The target was a bacterial GIY-YIG nuclease superfamily protein.

Target sequence: MLLQVSMMYVYILKSLKIPERYYVGSTHDLKRRLKEHNAGYSHHTNRYKPWRIELYLGFTDERKARKFETYLKSGSGRAFAKMHF

Starting binder sequence: DDDFAFEIDVDGRKVLVGALSEATLIRWADPSTAASRAFFAAELAAAGSPERAGRPLRVRLRPTRPASPRMLRALRETAEREAADGRHVVTLDE

The predicted pose of the binder on its target:
């Protein structure tokens, strides 16, 4: 029996407090991670909580997920996210 | 509280795209946006190889549950745009 590989999610949060603020992250568990952000457990996201998930992409290949996360955190990816979200 | 999602299958490599808002997914699927094109370019480059020169890359778009008429139109337009360049065979499963 083959073990089923869990998905790595790359996600974009949008602040409900300051709508133009967004945050990009990755996780194996979207619901748990969102709860952590909204509970203030992350220094990077505490100032603009609460958050909602605007978009997520689930990858079975973690290397692709990390590459896409890196792109979204880059200058080009931030310009793209601002224009489309 | 149910999210809206669709699956992109590029020659057997699957990516799930989802959002809590259908409007967000329609913007992602919109053939005029850079978002889906940037993603497709990266996935197609990763899947492409010299051995595949001249052979279309198969891309399948599948809603994960029944989609609204607006969602289906957006996915169909994306499929038609990607298929029109002749480098890809894009289908909408629904």
């Amino acid at each position: 029996m083959l073990l089923q590989v869990s998905m790595m999610y790359v996600y974009i949060l949008k602040s409900l407090k300051i709508p133009e603020r967004y945050y990009v992250g990755s996780t194996h568990d979207l619901k748990r991670r969102l709860k952590e952000h909204n509970a203030g457990y992350s220094h990077h996201t505490n100032r603009y909580k609460p958050w909602r998930i605007e978009l997520y992409l689930g990858f079975t290949d973690e290397r692709k997920a990390r590459k896409f996360e890196t792109y979204l955190k880059s200058g080009s990816g931030r310009a793209f996210a601002k224009m489309h979200f | 509280d149910d999210d809206f999602a669709f699956e992109i299958d590029v020659d057997g490599r699957k990516v799930l795209v989802g959002a809590l808002s259908e409007a967000t997914l329609i913007r992602w699927a919109d053939p005029s946006t850079a978002a889906s094109r940037a993603f497709f370019a990266a996935e197609l480059a990763a899947a492409g190889s010299p051995e595949r020169a001249g052979r279309p890359l198969r891309v399948r778009l599948r809603p994960t549950r029944p989609a609204s008429p607006r969602m289906l139109r957006a996915l169909r337009e994306t499929a038609e745009r990607e298929a029109a360049d002749g480098r890809h065979v894009v289908t909408l499963d629904e």

All structures were computer-generated, and all binding effects were predicted from those models rather than measured.

## Round 1: A42R

The substitution A42R, in the binder's first helix, was predicted to improve binding over the starting design. Alanine had made no steady contact, whereas arginine lay against target F68 and Y71, probably because its long side chain could reach those rings. Binder L16 also gained contact with target M7, while binder A19 and T24 lost target L55, and binder E43 lost its salt bridge to target K64. A42R was kept, making this variant the parent sequence, the best design so far and the basis for the next substitution.

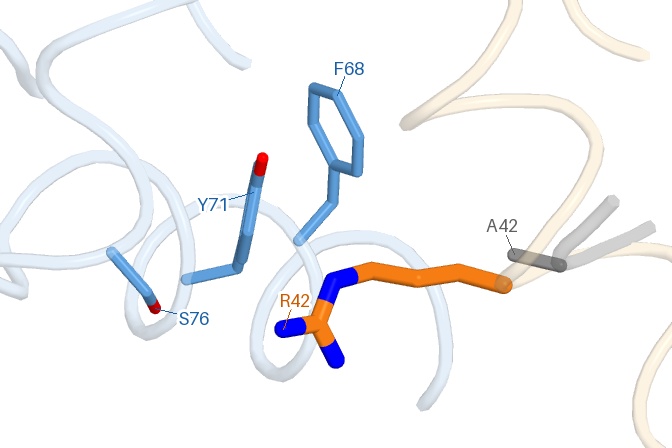
A42R is shown with target F68, Y71 and S76, with the old side chain in gray, the new one in orange and target residues in blue. Here and below, any dashes link polar atoms that lie close in one sampled model; the text follows the consensus of the predictions, so the two can differ.

## Round 2: G18V

For G18V, in the binder's second strand, the computed verdict was much worse binding. G18 had formed a backbone hydrogen bond with target Y56, but the valine variant could not be placed reliably on the target. Glycine has no side chain, so a branched residue may have crowded the closely paired strands.

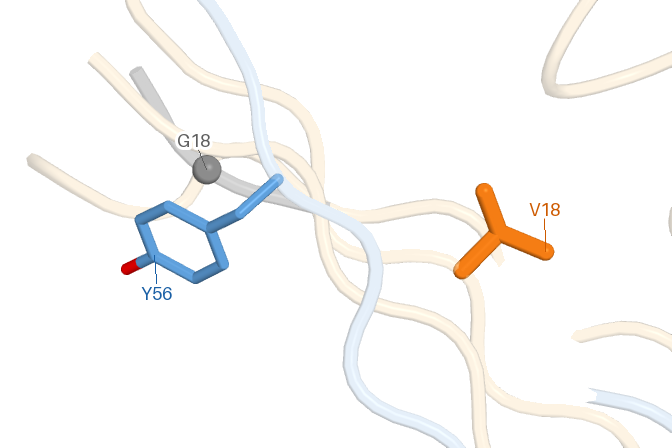
G18V is overlaid on the parent's pose beside target Y56.

## Round 3: L25M

The binder bearing L25M in the first helix underperformed the parent sequence in the prediction. Leucine had grazed target L55, and methionine made no steady contact. Binder L16 lost target M7, although binder L20 gained contact with target I53 and a backbone hydrogen bond to target E54, and the salt bridge from binder E43 to target K64 returned. These mixed changes did not clearly explain the decline.

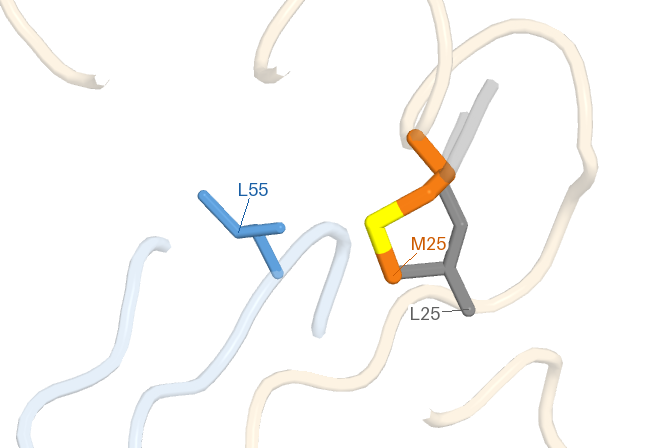
L25M is shown with target L55.

## Round 4: G18M

G18M was expected to weaken the complex greatly. In place of the parent's arrangement, with its backbone hydrogen bond from binder G18 to target Y56, the modelling gave no trustworthy binding mode. Methionine is flexible and unbranched, which suggested that the difficulty here extended beyond valine's shape to side-chain bulk in general.

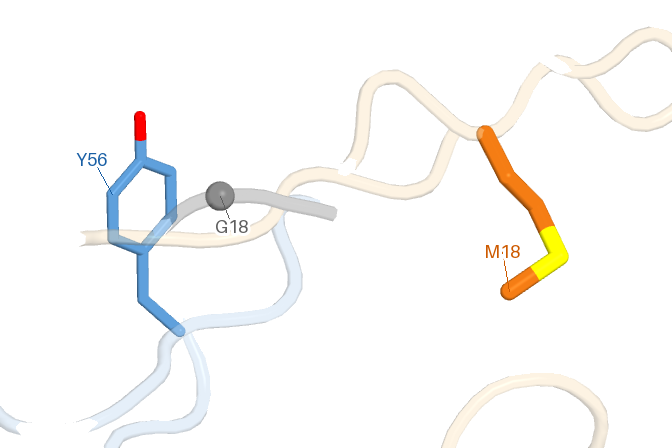
G18M is overlaid on the parent's pose beside target Y56.

## Round 5: E43M

In the models, E43M in the first helix appeared to compromise binding severely. Glutamate had only brushed target F59 and K64, whereas methionine rested against target L57. Binder T24 and R27 gained a contact and a salt bridge, respectively, with target E54, and binder W28 reached target I12. The added contacts did not account for the result, but removing a negative charge near target K64 may have contributed.

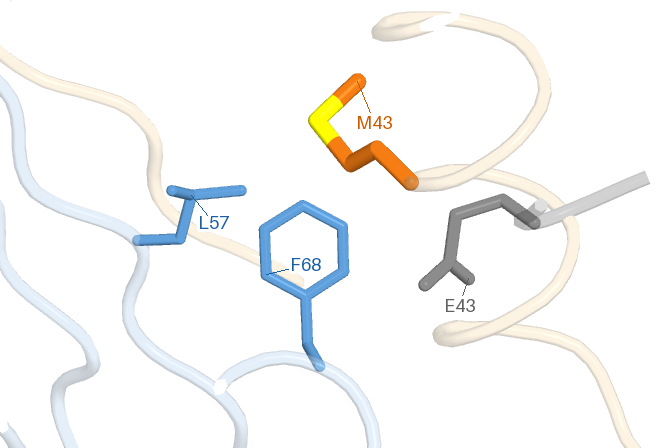
E43M is shown with target L57 and F68, with the parent binder overlaid on the new pose.

## Round 6: E43D

With E43D in place, the target was predicted to be engaged far less well than by the parent sequence. Aspartate retained the negative charge but lost glutamate's light contacts with target F59 and K64, and made no steady ones of its own. As it is one methylene group shorter, the position may have required reach as well as charge.

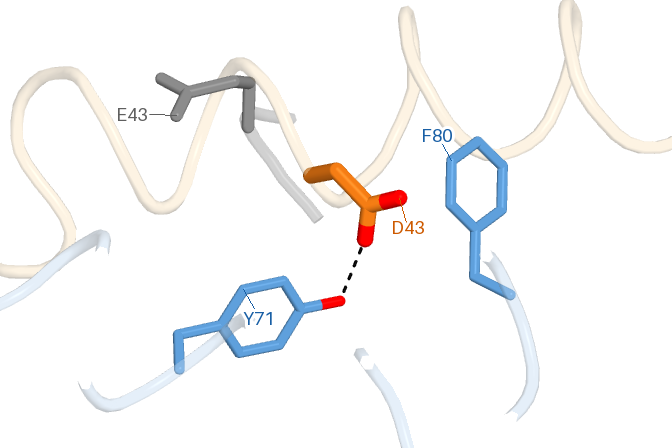
E43D is shown with target Y71 and F80, with the parent binder overlaid on the new pose.

## Round 7: V17H

V17H, in the second strand, was predicted to impair binding heavily. Valine had sat against target L57, while the histidine variant had no dependable modelled position. A compact aliphatic residue suits both a strand and a leucine neighbour, and the larger, polar ring probably fitted that space poorly.

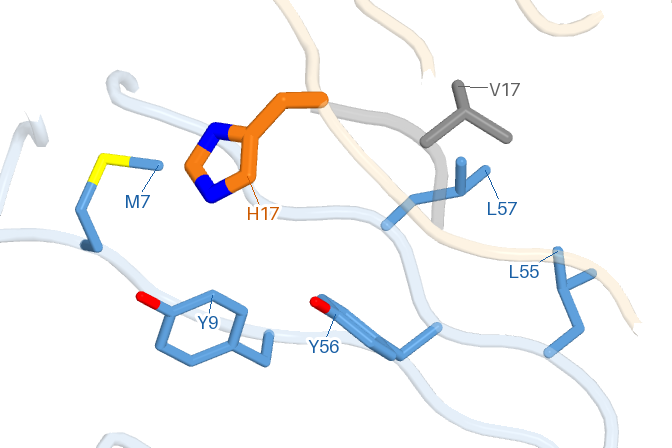
V17H is shown with target M7, Y9, L55, Y56 and L57.

## Round 8: R42G

The computed verdict on R42G was worse binding. Glycine gave up arginine's contacts with target F68 and Y71, and binder D3 no longer lay against target Y56. Binder A19 and T24 regained target L55 and binder T33 met target F80, evidently without making up the difference. Both alanine and glycine had now fared worse than arginine, supporting the inference that reaching the aromatic pair mattered.

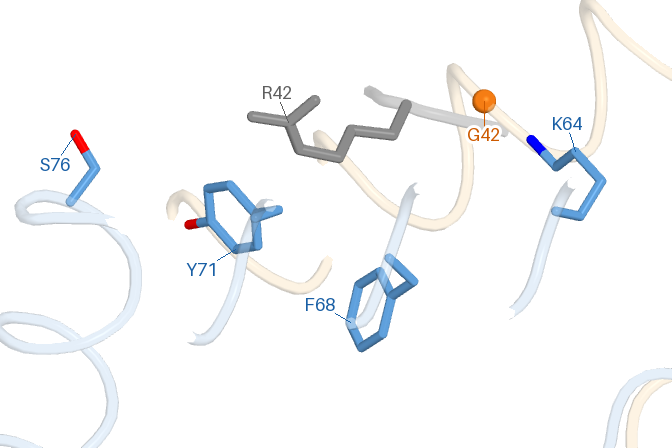
R42G is shown with target K64, F68, Y71 and S76.

## Round 9: R27L

The binder bearing R27L in the first helix fell far below the parent sequence in predicted binding. Arginine had contacted target H84, and with leucine no credible complex emerged. Arginine had also formed a salt bridge with target E54 in the E43M model, so this part of the interface may have needed a long, charged side chain.

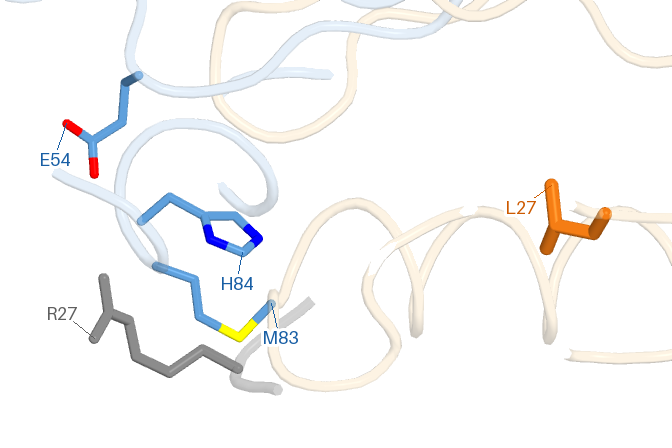
R27L is overlaid on the parent's pose with target E54, M83 and H84.

## Round 10: E43K

E43K was expected to weaken the complex substantially. Lysine exchanged glutamate's marginal contacts with target F59 and K64 for an equally marginal one with target F68. Binder R27 gained a salt bridge to target E54 and binder W28 met target F85, while binder L16 lost target M7. A positive charge near target K64 was plausibly unfavorable, although repulsion alone could not explain the losses with methionine and aspartate.

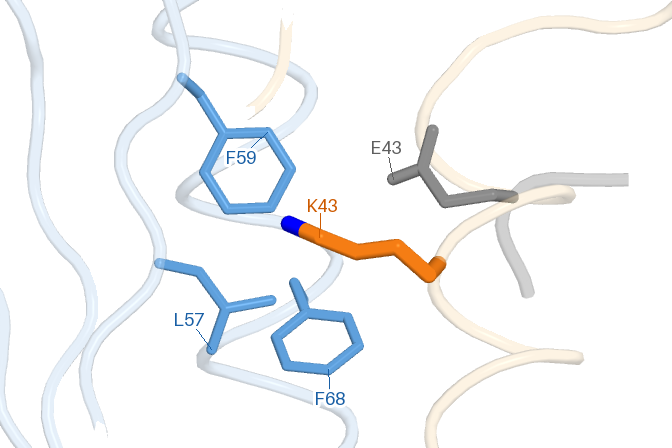
E43K is shown with target L57, F59 and F68, with the parent binder overlaid on the new pose.

## Round 11: A38L

In the models, A38L in the first helix appeared to reduce binding sharply. Both alanine and leucine contacted target Y71, so the extra bulk brought no new partner, and binder W28 lost contact with target F80. Leucine may have held the helix away from the aromatic surface that alanine allowed it to approach.

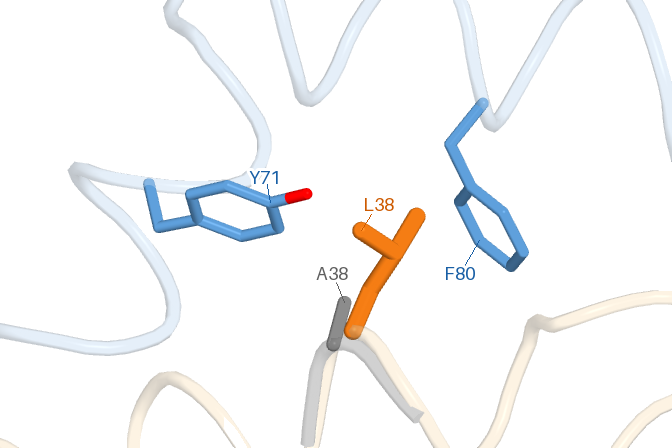
A38L is shown with target Y71 and F80.

## Round 12: G18L

With G18L in place, predicted engagement of the target was far poorer than with the parent sequence. Glycine had bonded through its backbone to target Y56, whereas the leucine variant settled into no convincing arrangement. Leucine can make the same backbone bond, so the likely obstacle was again a lack of room for its side chain.

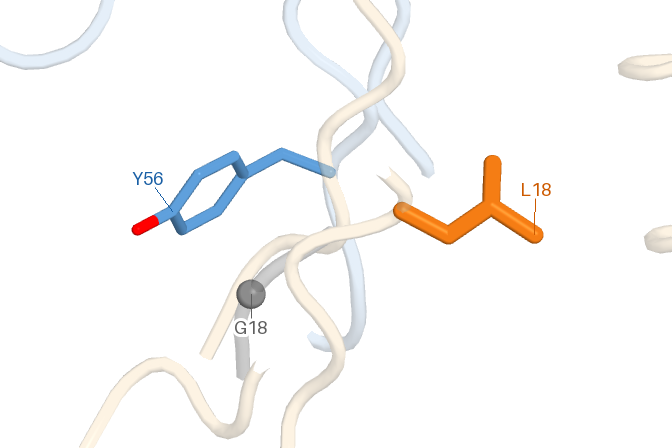
G18L is overlaid on the parent's pose beside target Y56.

## Round 13: V17Y

V17Y was predicted to compromise binding severely. Valine had contacted target L57, but the tyrosine variant could not be positioned with any certainty. Tyrosine generally suits strands and offers ample nonpolar surface, so this result, together with V17H, pointed to a site too tight for a ring.

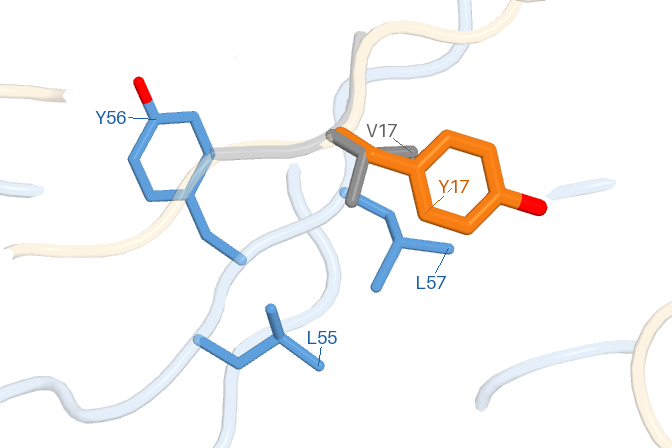
V17Y is shown with target L55, Y56 and L57.

## Round 14: S32I

The computed verdict on S32I, in the first helix, was greatly improved binding. Serine had made no steady contact, whereas isoleucine nestled against target L55 and L57, and the binder shifted on the target. Binder V17 gained target L55, binder R27 formed a salt bridge with target E54, and binder T24 traded its hydrogen bond to that glutamate for a packing contact. Binder L16 lost its contacts with target M7 and Y56.

Covering two target leucines with a hydrophobic side chain was the likely source of the gain, though the repositioning may also have contributed. S32I was carried forward with A42R as the new parent sequence.

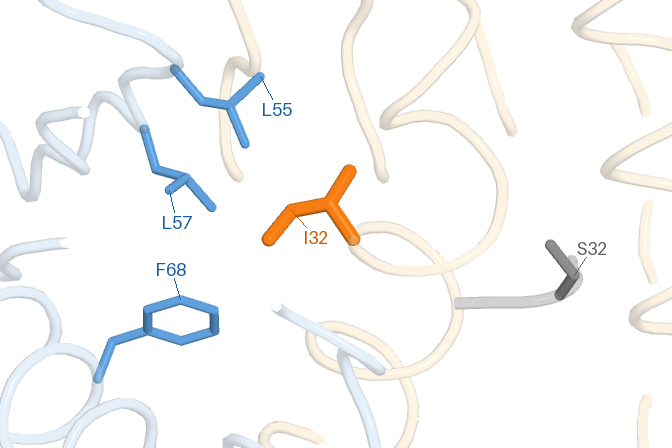
S32I is shown with target L55, L57 and F68, with the previous binder overlaid on the new pose.

## Round 15: E43L

The binder bearing E43L underperformed the new parent sequence in the prediction. In that parent, glutamate formed salt bridges with target K64 and K67. Leucine instead contacted target L57 and F68, and the binder moved. Binder V17 lost target L55 and L57, and binder I32 lost target L55. In return, binder L16 met target Y56, binder F39 met target F80, and binder R27 hydrogen-bonded to the backbone of target H84. These gains apparently did not offset the lost charge pairing and disturbed hydrophobic cluster.

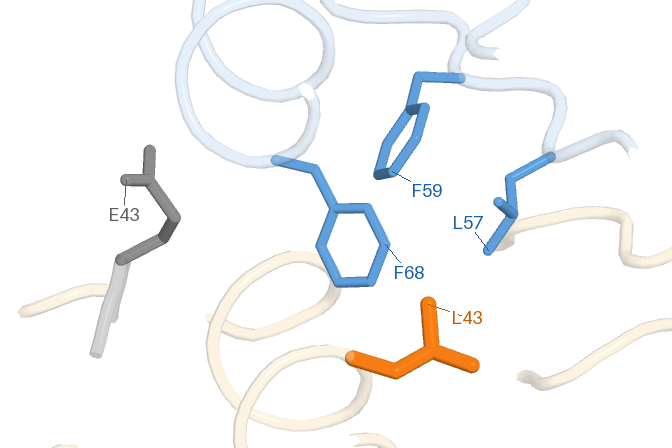
E43L is shown with target L57, F59 and F68, with the parent binder overlaid on the new pose.

## Round 16: G18L

G18L, now made in the parent sequence containing I32, was expected to weaken the complex drastically. Binder G18 still formed its backbone hydrogen bond to target Y56 in this parent, and leucine again left the binding mode unresolved. The shift that accompanied S32I had apparently opened no room for it.

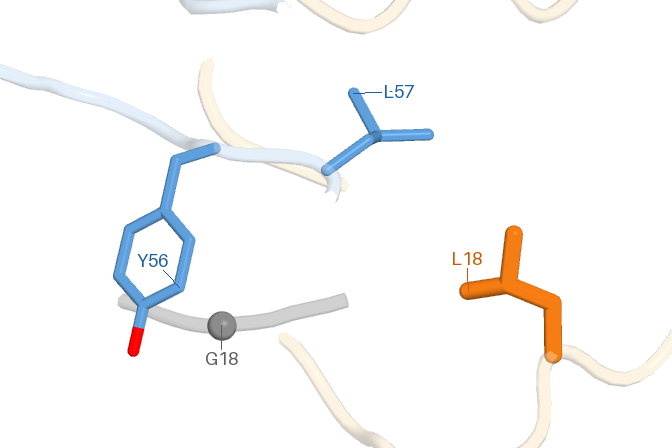
G18L is overlaid on the parent's pose with target Y56 and L57.

## Round 17: P31G

In the models, P31G in the first helix appeared to be roughly neutral for binding. Proline had rested against target A81, while glycine only skimmed target F80 and A81. The proline contact therefore seemed to contribute little, and the parent sequence was retained.

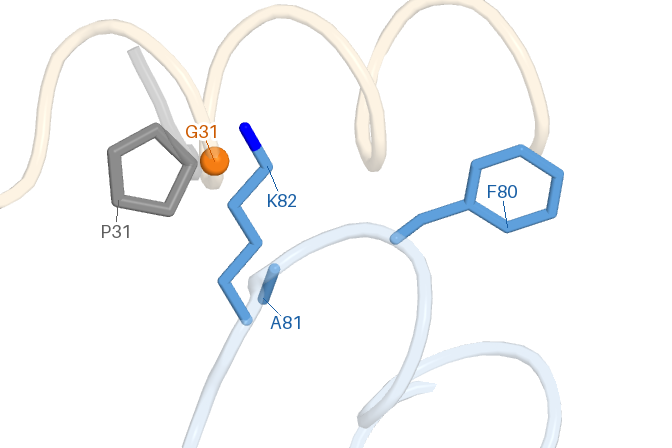
P31G is shown with target F80, A81 and K82.

## Final design and target preferences

The best design combined A42R and S32I. It was predicted to bind far better than the starting design, and its interface was modelled with confidence.

Final binder sequence: DDDFAFEIDVDGRKVLVGALSEATLIRWADPITAASRAFFARELAAAGSPERAGRPLRVRLRPTRPASPRMLRALRETAEREAADGRHVVTLDE

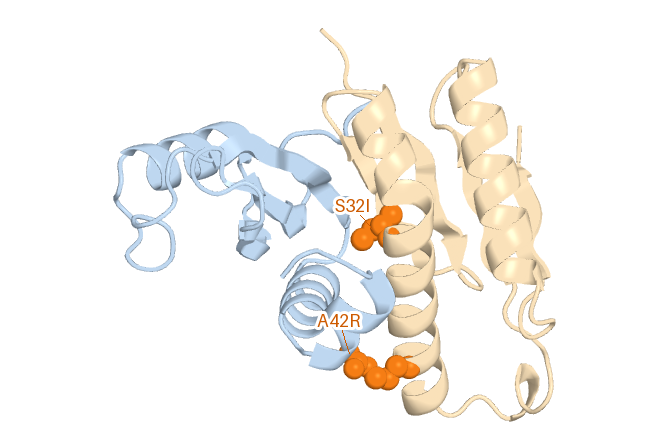
The final complex is shown with the target in pale blue, the binder in pale orange and the side chains that differ from the start as orange spheres.

The predictions favored a binder that paired a strand with the target and covered the adjacent hydrophobic surface with a helix. Backbone hydrogen bonds joined binder L16 to target G58 and binder G18 to target Y56. Binder V17 and I32 covered target L55 and L57, where compact aliphatic side chains were preferred. Binder V15 and W28 extended this cluster, and binder D3 hydrogen-bonded to target Y56, although these three positions were not varied.

Along the helix, the models favored a small residue at binder position 38, facing target F80, and the long arginine at 42, reaching target Y71. The untested binder F39 lay against target K67, F68 and Y71. Complementary charges flanked the nonpolar contacts, with binder R27 opposite target E54 and binder E43 opposite target K64 and K67. Binder position 31 tolerated glycine.

The predictions argued against bulky replacements for binder G18, rings at 17, leucine at 27 or 38, methionine at 25 and very small residues at 42. At 43, shorter, hydrophobic and positively charged replacements all fared worse than glutamate. Added hydrophobicity was favored only at binder position 32, where it replaced a polar residue that had no steady target contact.